The target is a DUF3892 domain-containing protein from Bacilli: MIYATGISFKKDDVQNLESIVQIKLESDDNESWKISEEKINGWYKKEDIHRWLTANMEKGFKIKVKLMPYSELIPVKNNEVKYVRAAADNTDKNNLLKLKTYYEK

The starting binder is a nanobody, numbered sequentially rather than by an antibody scheme: QLQLVESGGGLVQAGGSMRLSCAASGTSIGPLAGWHRQAPGKQRELVAKIIFDTTTYDDSVKGRFTISRDNTKNTVYLQMNSLKVEDTAVYYCAAVAVTPEGKVYWGQGTQVTVSS

Here is the predicted structure of the unmutated complex.
Amino acid sequence: MIYATGISFKKDDVQNLESIVQIKLESDDNESWKISEEKINGWYKKEDIHRWLTANMEKGFKIKVKLMPYSELIPVKNNEVKYVRAAADNTDKNNLLKLKTYYEK
Amino acid sequence: QLQLVESGGGLVQAGGSMRLSCAASGTSIGPLAGWHRQAPGKQRELVAKIIFDTTTYDDSVKGRFTISRDNTKNTVYLQMNSLKVEDTAVYYCAAVAVTPEGKVYWGQGTQVTVSS
């Protein structure tokens, strides 16, 4: 399984789903989405995650938030802003926003 | 279900450039893809990988090689510049197919020979 384990913001920005810059992804030991020792593990831009989920969710590509209840990330768009959320709702109480917060350098 | 076919290899003089292509058919390439190479008598080693749009390179090729992809053509590329004799190897494309199982597929490889 691929898990979201952290989120980042610009230091001076409001902190909501739309303002997330990057999401930390970590593959567990059971994840088959790897090539040799290379796996999805690191920081990735939310827009890239949005694009890949939009194209591939129906084909079985999944990312879960590593916080109970481990909801899937889903791609969302508000006007021209492309982002992601946990599959609960699109609010500031979304479990994606409860992950460890980091700041862009 | 995913078939990968590398092309663009061959003979090139040191200092030259070459572009490898990895065309996929059957199903879509997932967010994880890469190029590996195997020189004679050596183990297969990672050259470059792309995860979403994030690229990572082996130190021996940084600044000289560029991995990229075109999702509309279901193709991954390796642009190789300032080639050295040490870059001589069989180059393999690898990608994870977009399926529930996330199977890894390898191409058959393309020979790159850099002459001095």
């Amino acid at each position: 399984m691929i898990y979201a384990t952290g989120i980042s913001f610009k230091k001076d920005d409001v902190q909501n789903l739309e303002s997330i810059v990057q999401i930390k992804l970590e593959s567990d030991d059971n994840e088959s989405w790897k090539i040799s020792e290379e796996k999805i593990n690191g920081w990735y831009k939310k827009e890239d995650i949005h694009r890949w989920l939009t194209a591939n969710m129906e084909k079985g590509f999944k990312i879960k938030v590593k916080l109970m209840p481990y909801s899937e990330l889903i791609p969302v768009k508000n006007n021209e802003v492309k982002y992601v959320r946990a599959a609960a709702d699109n609010t500031d109480k979304n479990n994606l926003l409860k992950l460890k917060t980091y700041y862009e350098k | 279900q995913l078939q990968l076919v590398e092309s663009g290899g061959g003979l090139v003089q040191a200092g030259g450039s070459m572009r490898l292509s990895c065309a996929a058919s059957g199903t879509s390439i997932g967010p994880l893809a890469g190029w590996h190479r195997q020189a004679p008598g050596k183990q297969r080693e990672l050259v470059a990988k792309i995860i979403f749009d994030t690229t990572t390179y082996d130190d021996s090729v940084k600044g000289r090689f560029t991995i990229s992809r075109d999702n509309t053509k279901n193709t991954v590329y390796l642009q190789m510049n300032s080639l050295k004799v040490e870059d001589t190897a069989v180059y393999y494309c690898a990608a994870v197919a977009v399926t529930p199982e996330g199977k890894v597929y390898w191409g058959q490889g393309t020979q790159v020979t850099v002459s001095s």

All structures and outcomes here are computed predictions, not laboratory measurements.

The first design makes the swap I51Y in the binder's CDR2, where Ile51 rests against target Ile40 and Tyr44. It is predicted to impair binding severely. No reliable pose emerges, perhaps because a tyrosine ring is the wrong shape for this spot.

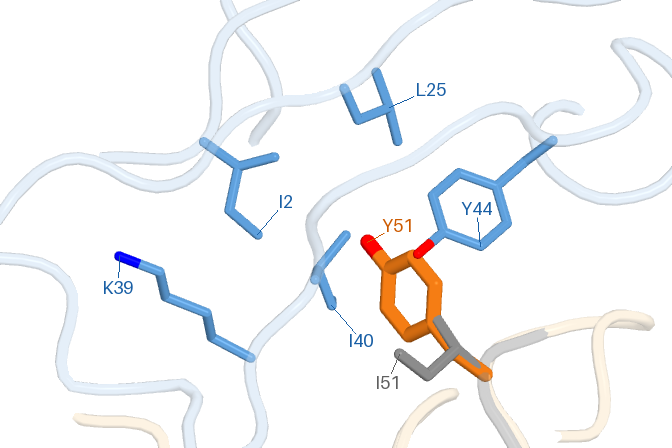
I51Y is laid onto the earlier pose near target Ile40 and Tyr44, with the old side chain gray, the new one orange and target residues blue. Each close-up shows one of several predicted models, with close polar atoms joined by dashes; a bond that most other predictions lack is treated as absent in the text.

G30L+T99S changes CDR1's Gly30, which grazes target Trp33 and Trp52, and CDR3's Thr99, which grazes target Trp33 and Lys59. The pair is predicted to diminish binding greatly. Without a dependable pose, contacts cannot show which swap is responsible.

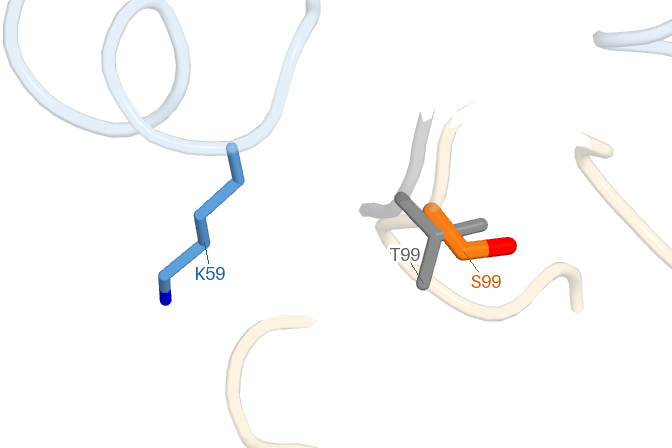
T99S is shown beside target Lys59.

D53E lengthens a CDR2 aspartate that forms a salt bridge with target Arg51 but sits near the like charge of target Asp48. The swap is predicted to improve binding, and this design becomes the parent sequence, on which further swaps are made and judged. Glu53 keeps the bridge, still lies against Asp48 and adds a hydrogen bond to target Trp52. Its extra methylene probably lets the carboxylate reach both partners with less repulsion.

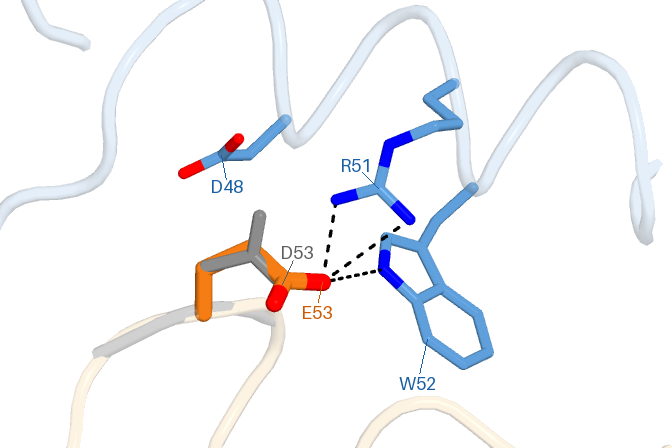
D53E is shown with target Asp48, Arg51 and Trp52.

G30F puts a ring on the CDR1 glycine that skims target Trp33 and Trp52. This is predicted to impair binding sharply. Phe30 finds no stable contact, while binder Pro31 loses target Phe61 and binder Asn71 loses target Trp52. The loop may need glycine's small size or backbone freedom.

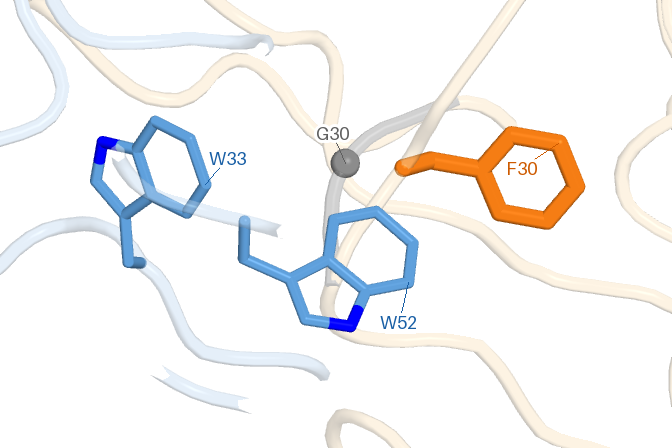
G30F appears with target Trp33 and Trp52.

In I51F+V98Q, the outgoing Ile51 touches target Ile40 and Tyr44, and CDR3's Val98 touches target Trp33, Asn56 and Lys59. The design is predicted to diminish binding drastically and yields no trustworthy pose. A ring at position 51 may again fit poorly, though Gln98 could share the blame.

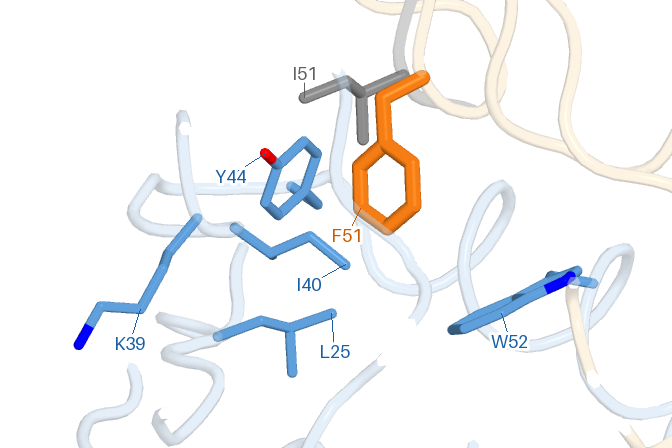
I51F is shown among target Leu25, Ile40, Tyr44 and Trp52.

S28D+A95V alters two lightly engaged residues, CDR1's Ser28 near target Lys59 and CDR3's Val-preceding Ala95 near target Ile35. Together the swaps are predicted to boost binding, and both enter the parent sequence. Asp28 forms a salt bridge with Lys59, while Val95 still only brushes Ile35. The charge pair is the visible change, but valine's greater bulk could also matter.

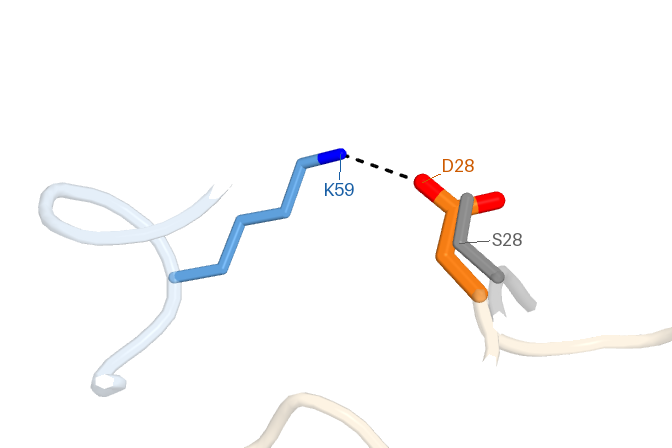
S28D appears beside target Lys59.

D28I replaces the aspartate paired with target Lys59. It is predicted to impair binding. Ile28 lies against the lysine but offers its charged tip no polar partner, which probably explains the loss.

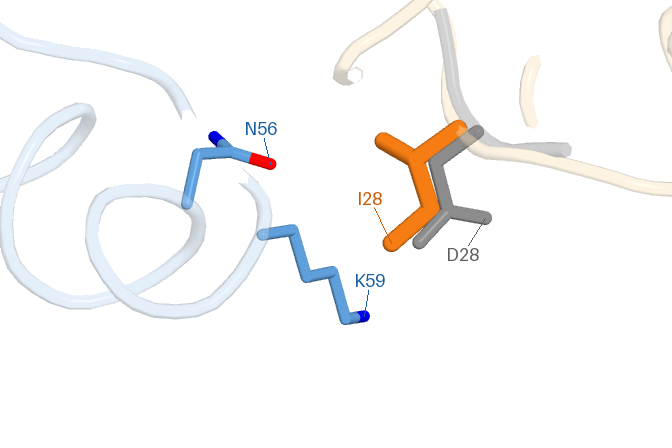
D28I is shown with target Asn56 and Lys59.

L32I+F52R changes CDR1's Leu32, which contacts target Lys34 and Ile35, and CDR2's Phe52, which nestles among target Leu25, Tyr44, Asp48, Trp52 and Phe61. The combination is predicted to diminish binding severely, and no credible pose results. Burying a charge in this largely aromatic pocket is a likely cost, although the two swaps are not separated.

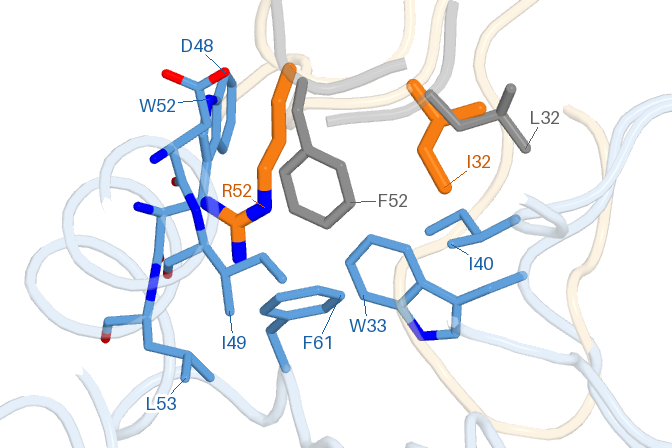
L32I+F52R is laid onto the earlier pose near target Trp33, Ile40, Asp48, Trp52 and Phe61.

V104S puts a small polar residue where CDR3's Val104 leans on target Ile35. Predicted binding is essentially unchanged, and the parent sequence stays. Ser104 keeps the contact, and binder Val96 gains one with target Lys34, so valine seems dispensable at 104.

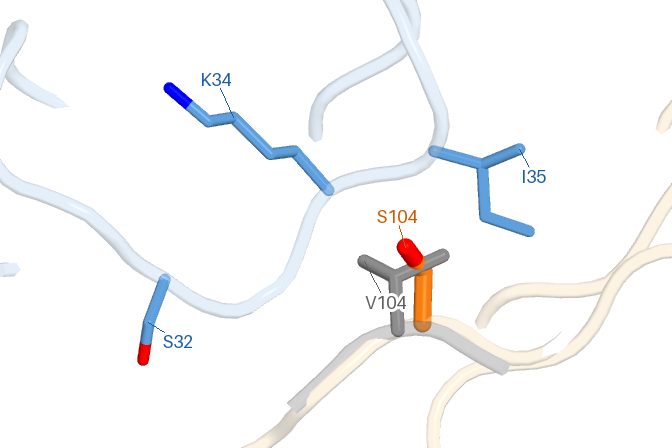
V104S is shown with target Ser32, Lys34 and Ile35.

V98A+V104S repeats that swap beside target Ile35 and trims Val98, which presses against target Trp33, Asn56 and Lys59. This design is predicted to improve binding, and both swaps are carried forward. Ala98 hardly reaches those partners, but binder Thr99 gains a backbone hydrogen bond to target Trp33, Pro100 meets target Lys59, and Val96 meets target Lys34. Since V104S alone is neutral, V98A probably drives the gain by letting CDR3 settle closer.

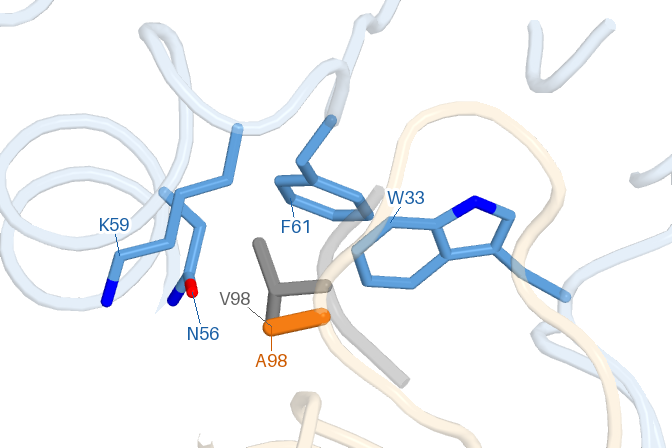
V98A appears with target Trp33, Asn56, Lys59 and Phe61.

E53D shortens the glutamate that engages target Asp48, Arg51 and Trp52. The swap is predicted to diminish binding. Asp53 retains the salt bridge but loses the hydrogen bond and again brings its charge near Asp48, suggesting that reach matters as well as charge.

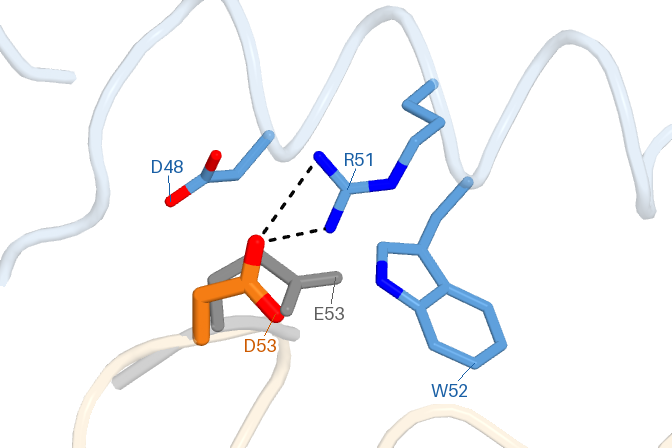
E53D is shown with target Asp48, Arg51 and Trp52.

I29L changes a CDR1 residue in glancing contact with target Trp52. Predicted binding holds steady, and the swap is not kept. Leu29 only skims target Trp52 and Asn56, so it probably has little to gain or lose.

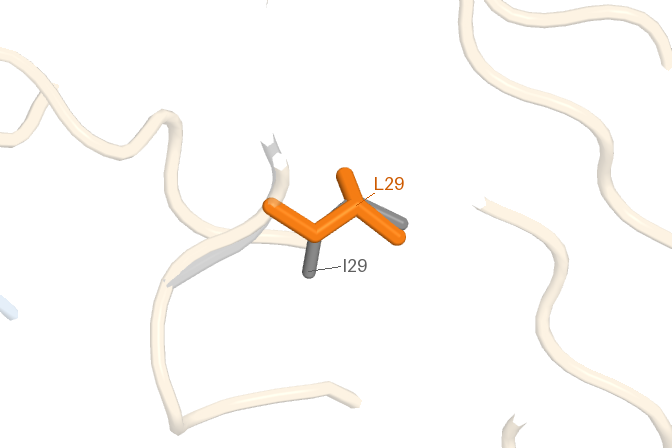
I29L is shown with no target residue close enough to draw.

A98L+T99S replaces Ala98, lightly touching target Trp33, Asn56 and Lys59, and Thr99, with its backbone hydrogen bond to Trp33. The pair is predicted to impair binding greatly. Leu98 contacts those residues more fully, but the backbone bond disappears, as do binder Glu53's bond to target Trp52 and binder Ser104's contact with target Ile35. Bulk at 98 may prop the loop away, though Ser99 could contribute.

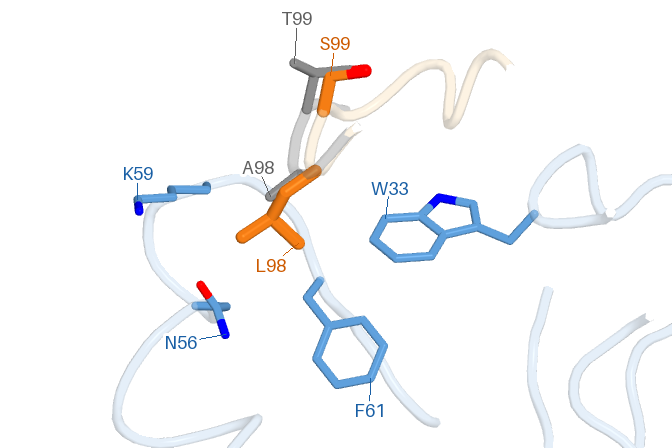
A98L+T99S appears with target Trp33, Asn56, Lys59 and Phe61.

I51L+P100S changes Ile51, against target Ile40 and Tyr44, and CDR3's Pro100, against target Lys59. These swaps are predicted to diminish binding sharply. Leu51 keeps its partners, Ser100 and binder Gly102 form backbone hydrogen bonds with target Gly60 and Trp33 respectively, and binder His36 meets target Ile35. However, binder Leu46 and Lys49 lose target Glu38, and binder Phe52 loses target Ile40. Either swap may shift the binder, trading useful contacts for poorer ones.

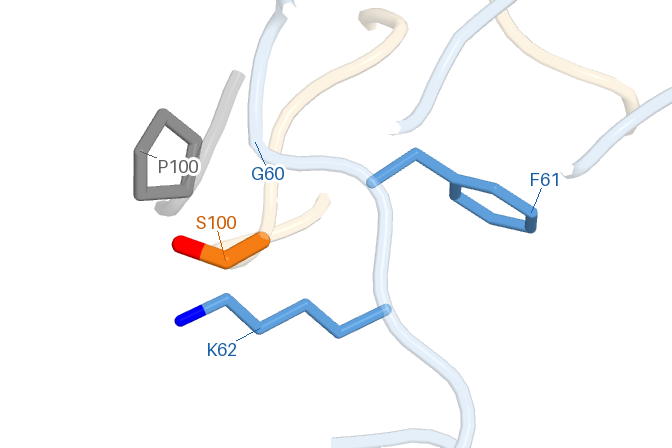
P100S is shown near target Gly60, Phe61 and Lys62, with the old binder laid onto the new pose.

A33G+S104R alters two neighbors of target Ile35: CDR1's Ala33 brushes it and Ser104 rests on it. The design is predicted to impair binding severely. Both new residues touch Ile35 much as before, so the contacts do not explain the loss.

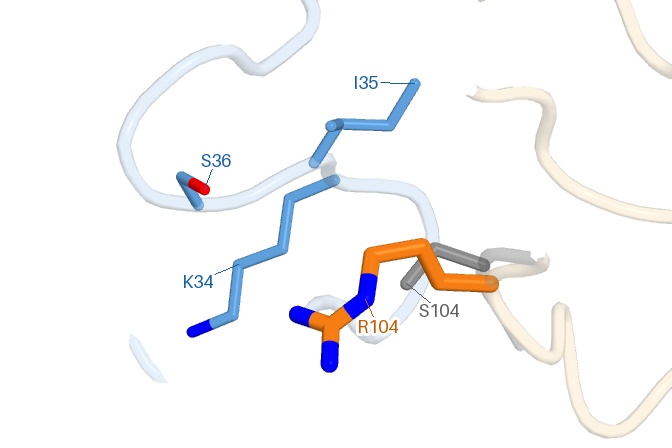
S104R appears with target Lys34, Ile35 and Ser36.

E53T+E101I replaces Glu53, bonded to target Arg51 and Trp52, and CDR3's Glu101, which has a backbone hydrogen bond to target Ser32. It is predicted to diminish binding greatly. Ile101 preserves that backbone bond, while Thr53 trades both of its bonds for a hydrogen bond to target Asp48. Binder Phe52 also gains Asp48 but loses target Ile40 and Phe61. Position 53 is the likelier cause, though it is not isolated.

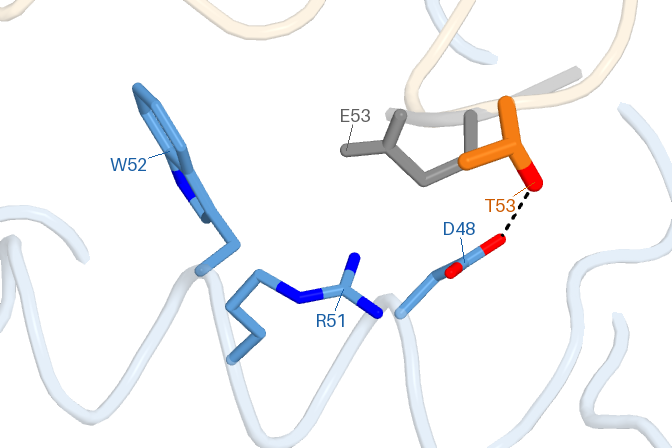
E53T is shown with target Asp48, Arg51 and Trp52.

E53Y changes only the glutamate that links target Arg51 and Trp52. The swap is predicted to impair binding drastically. Tyr53 lies against both and hydrogen-bonds to Arg51, but binder Asn71 loses target Trp52 and binder Pro100 loses target Lys59. A bulky neutral ring apparently cannot stand in for the salt bridge.

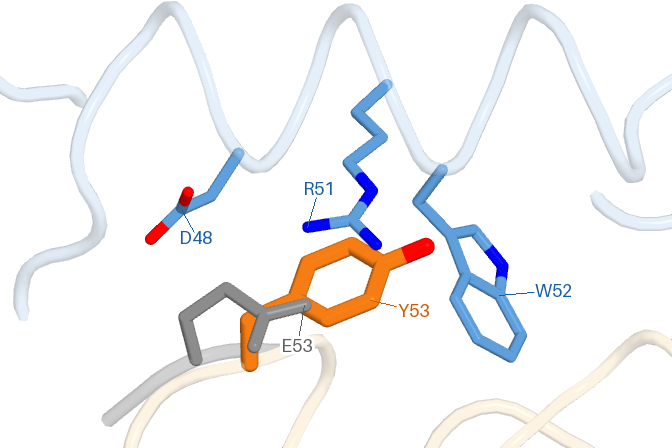
E53Y appears beside target Asp48, Arg51 and Trp52.

D28S removes the charge that pairs with target Lys59. Predicted binding stays about level, and the parent sequence keeps Asp28. Ser28 hydrogen-bonds to the lysine, suggesting that a polar partner suffices and that the salt bridge alone may not explain the gain from S28D+A95V.

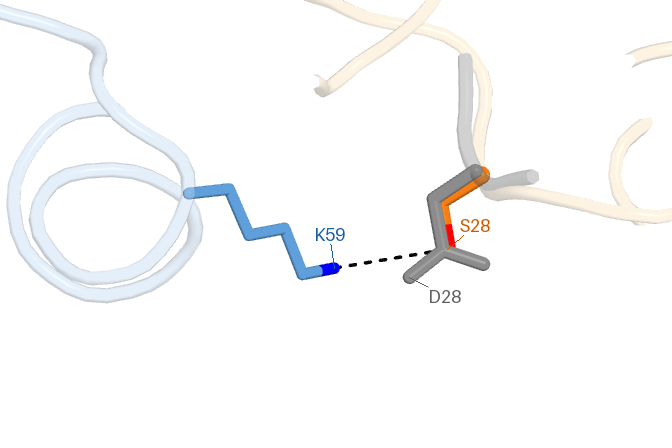
D28S is shown beside target Lys59.

A33L+E53R changes Ala33, at the edge of target Ile35, and Glu53, bonded to target Arg51 and Trp52. The pair is predicted to diminish binding severely. Leu33 still makes little contact, while Arg53 loses both bonds and puts a positive charge near Arg51. Binder Asn71 and Ser104 also lose their contacts with target Trp52 and Ile35. Repulsion is a plausible cause, but Leu33 may contribute.

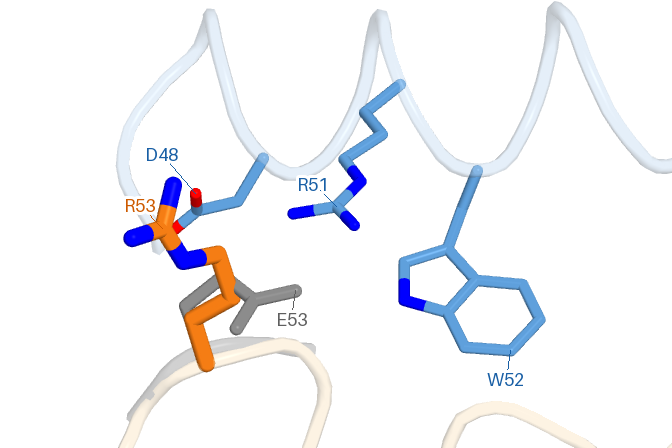
E53R is shown with target Asp48, Arg51 and Trp52.

The best design overall carries S28D+D53E+A95V+V98A+V104S, a combination predicted to improve binding greatly over the start, with a confidently modelled interface: QLQLVESGGGLVQAGGSMRLSCAASGTDIGPLAGWHRQAPGKQRELVAKIIFETTTYDDSVKGRFTISRDNTKNTVYLQMNSLKVEDTAVYYCAVVAATPEGKSYWGQGTQVTVSS

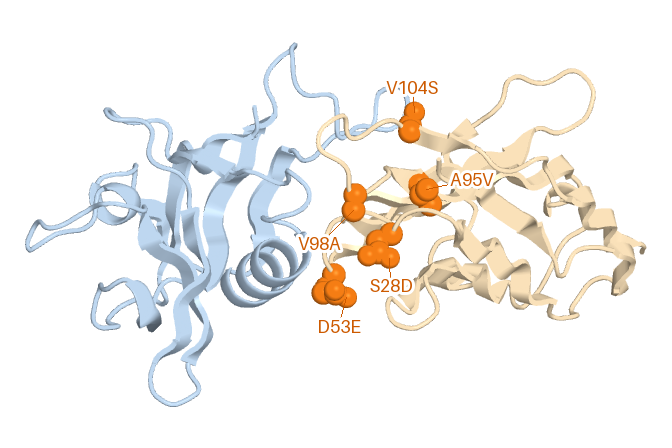
The final complex shows the target in pale blue and the binder in pale orange, with side chains that differ from the start as orange spheres.

The predictions favor a closely fitted hydrophobic core. Binder Ile51 and Phe52 cover the patch formed by target Leu25, Ile40, Tyr44, Trp52 and Phe61. Binder Pro31 meets target Trp33, Trp52 and Phe61, while binder Leu32, Ala94, Val96 and Trp106 surround target Ile35.

Around this core, they favor glutamate at binder position 53 to reach target Arg51 and Trp52, and aspartate or serine at 28 for target Lys59, with binder Lys49 still paired with target Glu38. A small residue at binder position 98 appears to help CDR3 lie close, while 104 accepts valine or serine and 29 accepts isoleucine or leucine.

Single swaps argue against a ring at binder position 30 or 51, a hydrophobic residue at 28, and a shorter or aromatic one at 53. Paired swaps suggest, less certainly, avoiding arginine at 52, 53 or 104, bulk at 98, and changes to binder Ala33 or Pro100.